# Mutating a minibinder against NusB

The target is the transcription antitermination protein NusB from Planctomycetota.

Target sequence: MKKRSKAREVAIQMLYLKDLNPDAGPASIHAEIAKQLSNRELEQFAWILYSGVMEHRAELDEKIVQIAQNWSLARMAPTDRNVLRLGAFELIYTDTHYRIVIDEAVELARLFGNKLSGQFVNGILDKLVPAQNREASPGQADSAE

Starting binder sequence: MKEIKRELKILERILRKLKKRVKDLMYRLFDPESPTFGDDEVIEESDFIQAIFMIFHIRYSRLKNKYEELLQ

In silico complex, binder last:
């Protein structure tokens, strides 16, 4: 597993934990990330992903629902909606190339769900990619090392 | 080290069984021909099994990281 892929996996775990335990504070989430990621840079990357999603959650959810049309967030599997939130955050607020973001999100959806989860996530995130990003310079693969 | 390896194997077995059940339940959620398509009871059962899967997955990830640190 690539190192950044592991950090994204941990971010999904933390988003899921927050769903289950809304009283979980930022310090306890950060401590749990540190227990699962010994590399300081990966720990910080996972924290940025988690905290970024939480900061922008209402906006991310609105964009997802507009694309998903016949699917409310409540009817989605919790892991699928958290993968969508993470992917949407990366597409909108980070410099990671959109093909990397979508490919990573599909793998996370398949890890926590099934093949149809991956197809569902791919379809929604592809529609979120800003048009200017599709015309950006050919991306280097984002290194997870 | 022996105990960590043994616990990792147990967790891997548990995760494989839970993952199989998660996959099966999620097909019922996405299959429009299923008589339970969109059924709130299937959604609730899927959410319950995913919660159990995630709890064990977190424990596995934590233990796996500890094991890899000890190998350094």
């Amino acid at each position: 597993m690539k190192k950044r892929s592991k950090a994204r996996e941990v971010a999904i775990q933390m988003l899921y934990l927050k769903d289950l335990n809304p009283d979980a504070g930022p310090a306890s989430i950060h401590a749990e990330i540190a227990k699962q990621l010994s590399n300081r840079e990966l720990e910080q990357f996972a924290w940025i992903l988690y905290s970024g999603v939480m900061e922008h959650r209402a906006e991310l959810d609105e964009k997802i629902v507009q694309i998903a049309q016949n699917w409310s967030l409540a009817r989605m599997a919790p892991t699928d909606r958290n993968v969508l939130r993470l992917g949407a955050f990366e597409l909108i607020y980070t410099d990671t190339h959109y093909r990397i973001v979508i490919d990573e999100a599909v793998e996370l959806a398949r890890l926590f769900g099934n093949k149809l989860s991956g197809q569902f996530v791919n379809g929604i995130l592809d529609k979120l990619v800003p048009a200017q990003n599709r015309e950006a310079s050919p991306g280097q693969a984002d290194s997870a090392e | 080290m022996k105990e960590i390896k043994r616990e990792l194997k147990i967790l891997e077995r548990i995760l494989r069984k839970l993952k199989k059940r998660v996959k099966d339940l999620m097909y019922r959620l996405f299959d429009p021909e299923s008589p339970t398509f969109g059924d709130d009871e299937v959604i609730e059962e899927s959410d319950f099994i995913q919660a159990i899967f995630m709890i064990f997955h977190i424990r596995y990830s934590r233990l796996k990281n500890k094991y890899e640190e000890l190998l350094q």

All structures and binding outcomes described here come from computational prediction, not from measurement.

## S61Q

S61Q ranks far lower than the template, meaning the best design so far, which here is the starting binder. In the binder's second helix, S61 hydrogen-bonds to target Q13 and rests against Q36. The mutant has no reliable bound pose. Glutamine can also form hydrogen bonds, so its extra length may be what fits poorly.

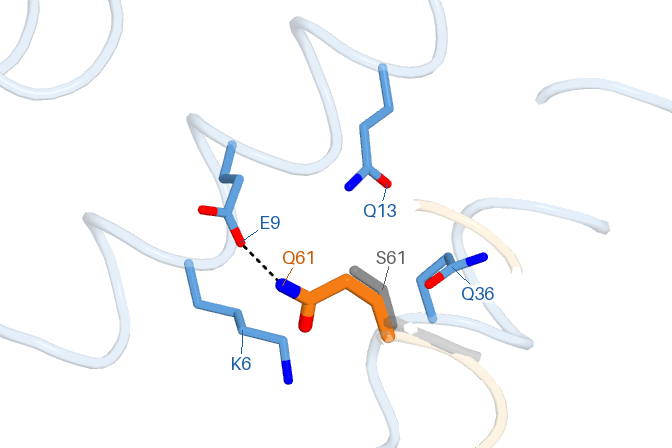
S61Q near target K6, E9, Q13 and Q36, with the old side chain in gray, the new one in orange and target residues in blue. In every panel, a dashed line is a polar contact in that particular model; the discussion ignores those that don't recur across predictions.

## D47K/I58L

D47K/I58L is predicted to be severely damaging. Both positions lie in the second helix, where D47 contacts target P78 and I58 lies against target Q13 and L17. One mutation reverses a charge and the other moves a side-chain branch. The mutant cannot be placed with confidence, and their effects cannot be separated.

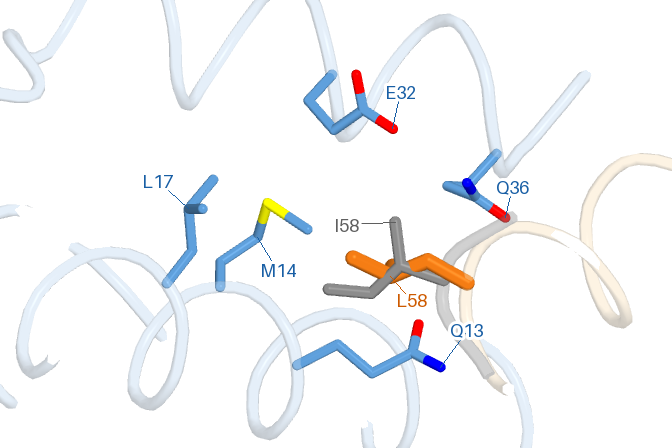
I58L with target Q13, M14, L17, E32 and Q36.

## M26R/M54Q

M26R/M54Q comes out far behind in the prediction. M26, in the first helix, covers target G113, while M54, in the second, nestles among target Q13, Y16 and F112. No dependable pose emerges. Polar replacements plausibly suit these packing sites poorly, though either mutation could be responsible.

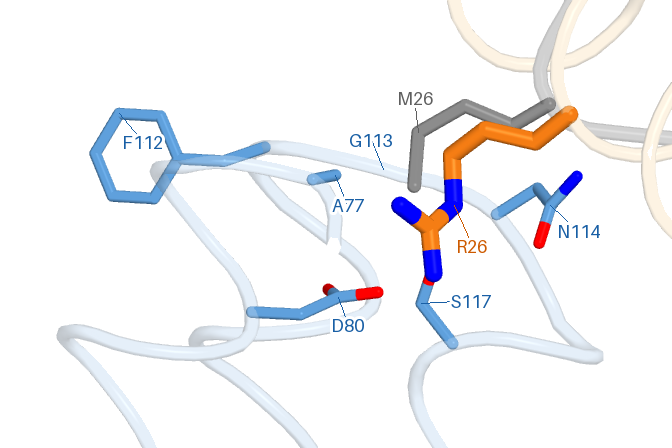
M26R, laid onto the earlier design's pose, with target A77, D80, F112, G113, N114 and S117.

## I43M

I43M is predicted to stabilize the complex greatly and becomes the template. I43, early in the second helix, has no persistent target contact, whereas methionine packs against target R75. Its longer, unbranched side chain probably reaches a surface that isoleucine cannot. Binder F30 also gains a contact with target A77, suggesting that the neighboring region settles differently.

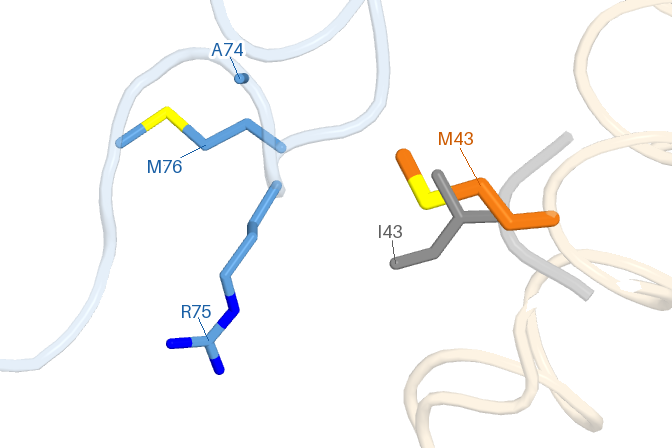
I43M beside target A74, R75 and M76.

## K23E/H57F

K23E/H57F is a plainly better predicted binder, and both mutations join I43M in the template. In the first helix, E23 keeps the packing and backbone hydrogen bond that K23 makes with target N114. In the second, H57 hydrogen-bonds to target Q13 and touches F112; phenylalanine gives up that bond but packs against target E9, Q13, L111 and F112. Broader nonpolar coverage is a plausible source of the gain, but the charge reversal at 23 may contribute too.

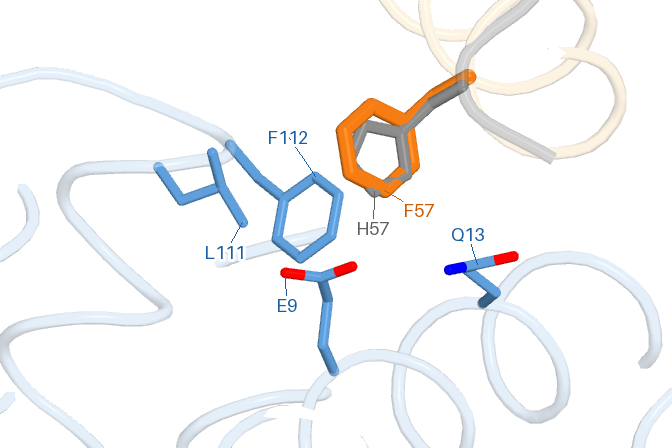
H57F among target E9, Q13, L111 and F112.

## M26L/F37Y

M26L/F37Y is predicted to be tolerated, with no real gain, so the template stays. Leucine keeps methionine's contact with target G113 and adds N114. In the loop between the binder's helices, tyrosine only grazes target W71, as phenylalanine does. Each mutation largely preserves the character of its side chain.

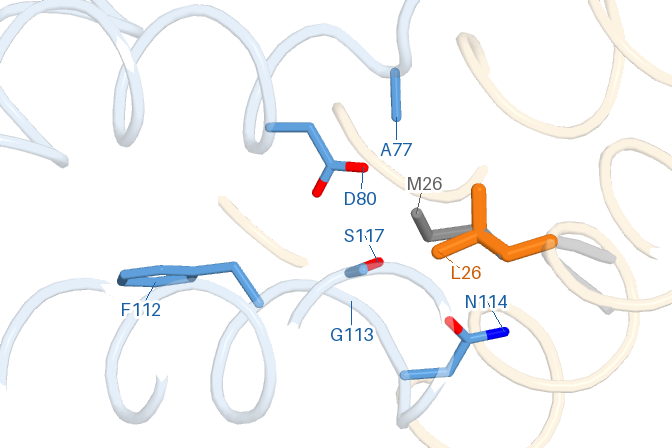
M26L with target A77, D80, F112, G113, N114 and S117.

## M26L

Alone, M26L ranks level with the template and is not kept. Leucine again touches target N114 as well as G113, without a predicted benefit. Either hydrophobic side chain seems adequate to cover this glycine.

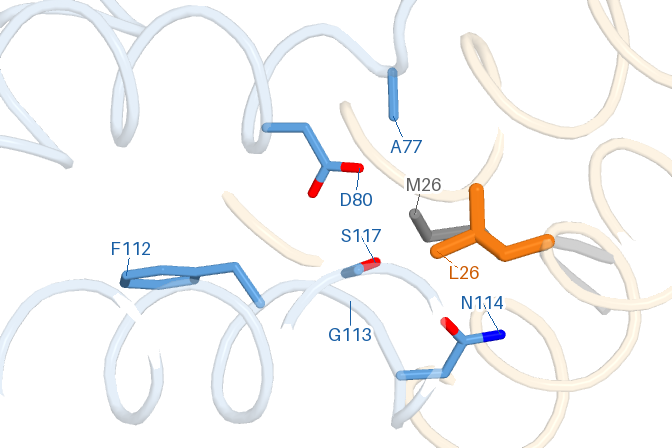
The single mutation M26L near target A77, D80, F112, G113, N114 and S117.

## F30I/N65Y

F30I/N65Y is predicted to destabilize the complex sharply. F30, in the first helix, packs against target W71, M76 and A77, but the smaller isoleucine contacts L116 instead. Late in the second helix, N65 hydrogen-bonds to target S38 and the K35 backbone. Tyrosine loses the K35 bond, while bonding to S38 and lying along target Q36, L37 and S38.

Other interactions disappear as well: the binder G38 backbone hydrogen bond and D40 salt bridge to target R75, and the bond from binder Q50 to the target F112 backbone. Removing the ring at 30 may unsettle this region, but neither mutation is tested alone.

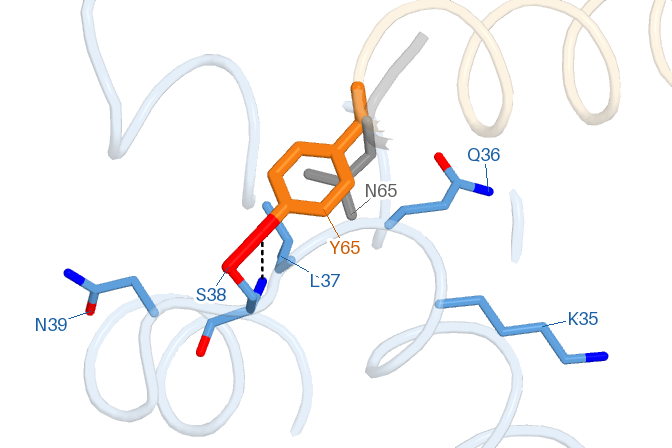
N65Y alongside target K35, Q36, L37, S38 and N39.

## D39S/D47N

D39S/D47N leaves the ranking about where it is, and the template is unchanged. Binder loop position 39 has no lasting target contact as either aspartate or serine. N47 lies against target P78 just as D47 does. Neither negative charge appears necessary.

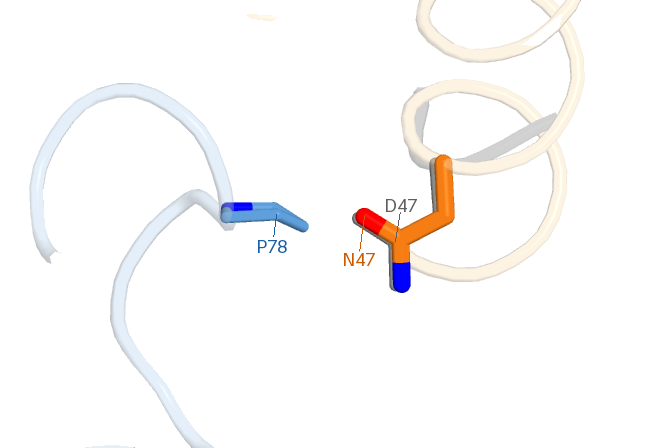
D47N next to target P78.

## F37L/D40E

F37L/D40E is a plainly poorer predicted binder. Leucine loses the faint contact of F37 with target W71. At the start of the second helix, E40 fails to keep the D40 salt bridge to target R75, despite having the same charge. The hydrogen bonds from binder G38 to target R75 and binder Q50 to target F112 also go, and binder F30 shifts from target A77 toward L116 and S117. This suggests a local rearrangement, which either mutation could cause.

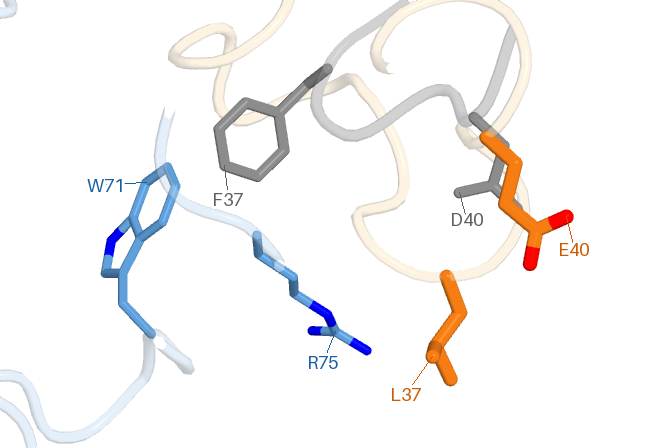
F37L/D40E with target W71 and R75.

## I58M

I58M is predicted to be tolerated but offers no advantage, and is not carried forward. Methionine keeps the contact with target Q13 and loses L17. Meanwhile, binder F37 packs against target W71, and binder N65 gains a hydrogen bond to the target S38 backbone. These changes may offset one another; isoleucine is evidently not the only option at 58.

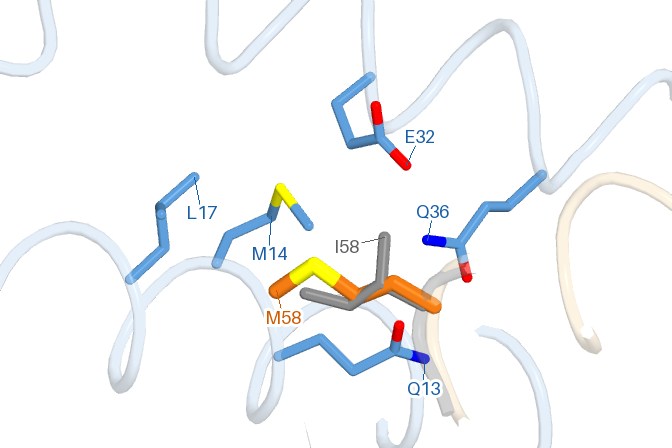
I58M with target Q13, M14, L17, E32 and Q36.

## L29V

L29V comes out even in the prediction, leaving the template in place. Neither side chain at this first-helix position makes steady contact with NusB, which probably explains the indifference. Binder D31 picks up a contact with target L116, to no evident effect.

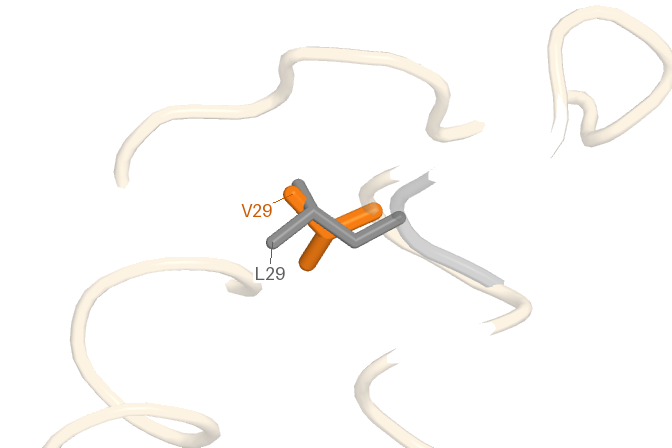
L29V, with no target residue near enough to be drawn.

## F57P

F57P is predicted to be highly damaging. It removes the ring that spans target E9, Q13, L111 and F112, and no trustworthy pose remains. Proline also lacks the backbone NH needed within a helix, so it may distort the second helix as well as sacrifice packing.

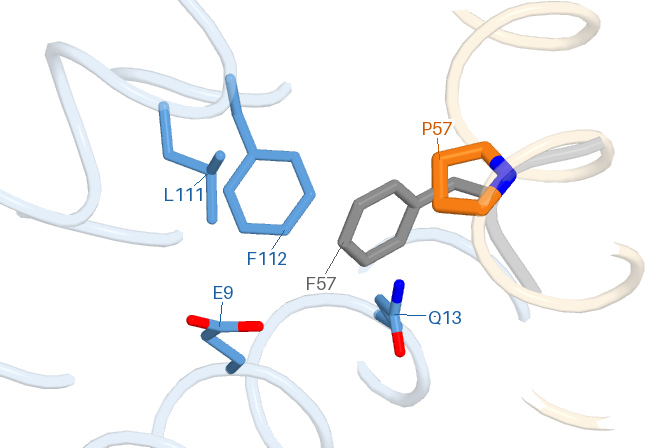
F57P with target E9, Q13, L111 and F112.

## F37Y

F37Y by itself ranks about the same as the template and is not adopted. The marginal contact with target W71 fades. That contact therefore seems to matter little, and the loop accepts the added hydroxyl.

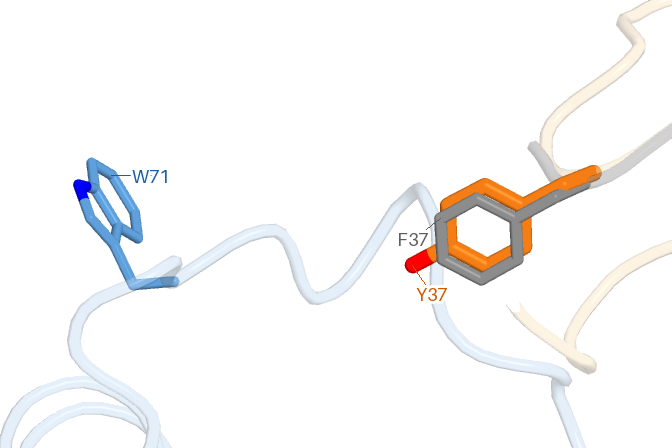
F37Y near target W71.

## M43I/F57I

M43I/F57I falls far behind in the prediction. Restoring isoleucine at 43 removes the packing against target R75, and binder G38 and D40 lose their interactions with that arginine too. Binder F30 moves from target A77 toward L116 and F120. At 57, isoleucine retains target Q13 and F112 but not E9 or L111. The reversion undoes a large predicted gain and could explain much of the drop, so the cost of F57I itself is unknown.

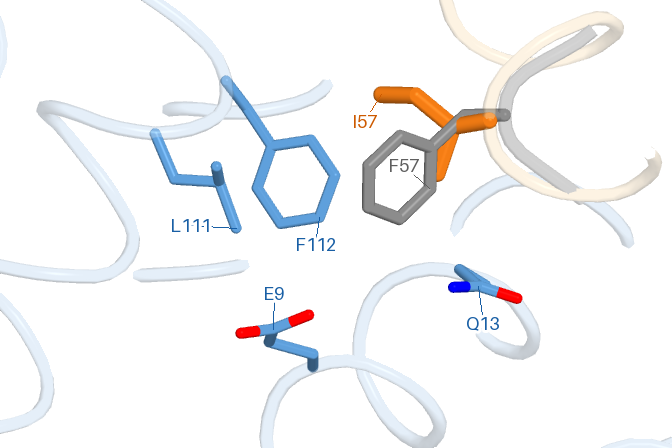
F57I with target E9, Q13, L111 and F112.

## D47N

D47N alone is predicted to be neutral, and the template keeps aspartate. Asparagine has nearly the same shape and preserves the contact with target P78. This supports the view that the site needs no negative charge, though it does not show whether lysine is acceptable.

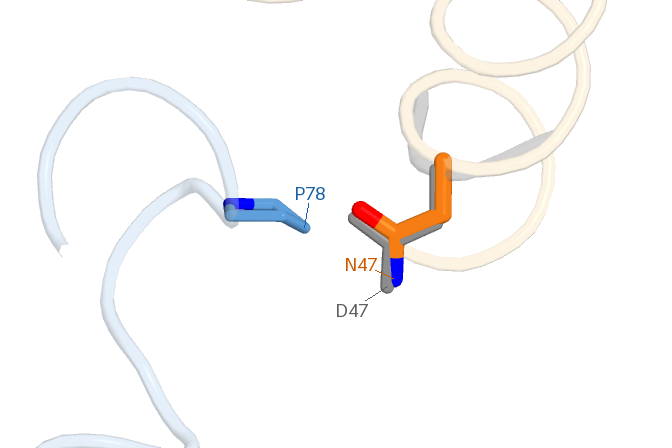
The single mutation D47N beside target P78.

## G38S/E69K

G38S/E69K is a much poorer predicted binder. In the binder's loop, serine loses the backbone hydrogen bond that G38 makes to target R75, perhaps because the loop needs a conformation that glycine adopts more easily. Near the end of the second helix, K69 still touches target S38 but lacks the hydrogen bond made by E69. The first helix also loses contacts, from binder E23 and Y27 to target N114 and from M26 to target G113. The disturbance is widespread and cannot be assigned to either mutation.

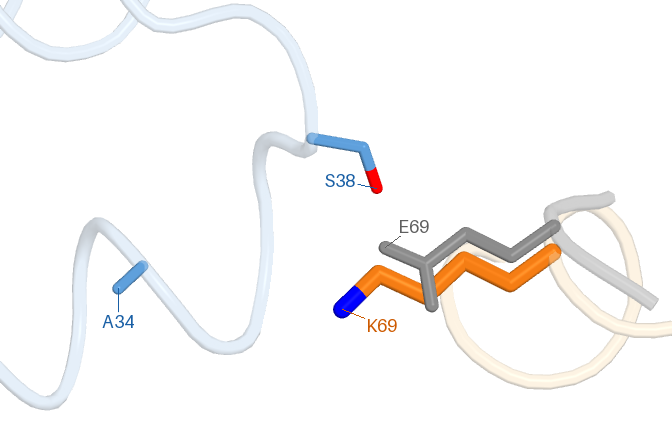
E69K near target A34 and S38.

## F37L

F37L on its own ranks far lower than the template. Losing the slight contact with target W71 hardly explains this, since F37Y loses it without penalty. Here, however, binder G38 and Q50 lose their hydrogen bonds to target R75 and F112, and binder F30 slips from target A77 to L116. An aromatic ring at 37 may support the loop's shape and so position its neighbors. F37L could thus account for the decline of F37L/D40E, although the contacts do not explain why that pair fares less badly.

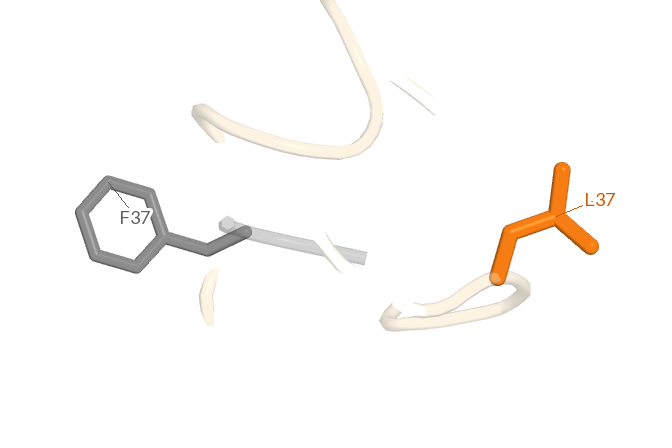
F37L, with the old binder laid onto the new pose and no target residue close enough to be drawn.

## K23E/I43M/H57F

The best design overall carries K23E/I43M/H57F. It ranks far higher than the starting binder, and its interface is predicted with confidence.

Final binder sequence: MKEIKRELKILERILRKLKKRVEDLMYRLFDPESPTFGDDEVMEESDFIQAIFMIFFIRYSRLKNKYEELLQ

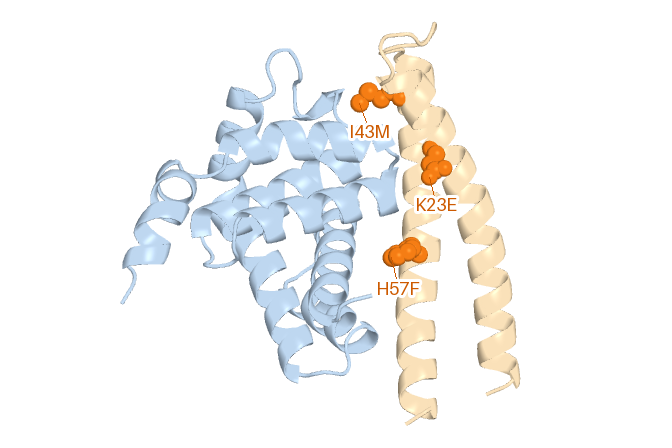
The whole final complex, with the target in pale blue, the binder in pale orange and side chains that differ from the start as orange spheres.

## What the predictions favor against NusB

The predictions favor hydrophobic packing along the binder's second helix. M54 and F57 cover the surface around target Q13 and F112, helped by F53 and by isoleucine or methionine at 58. Polar residues accompany them: binder Q50 bonds to target T79 and F112, a small serine at 61 to target Q13, and N65 and E69 to target S38, while R62 pairs with target E32.

Around target R75, the clearest preference is methionine over isoleucine at binder position 43. The best design also engages this arginine through G38 and D40. Position 37 favors phenylalanine or tyrosine, despite having little direct contact.

On the first helix, the favored arrangement has F30 against target W71, M76 and A77, and methionine or leucine at 26 over target G113. Binder E23 and Y27 meet target N114, and K19 bonds to the target backbone at R110, L111 and G113. Positions 29, 39 and 47 accept the modest substitutions L29V, D39S and D47N.

The predictions argue directly against glutamine at 61, proline at 57 and leucine at 37. D47K/I58L, M26R/M54Q, F30I/N65Y and G38S/E69K are also strongly disfavored, but only as pairs, so their individual mutations remain unresolved.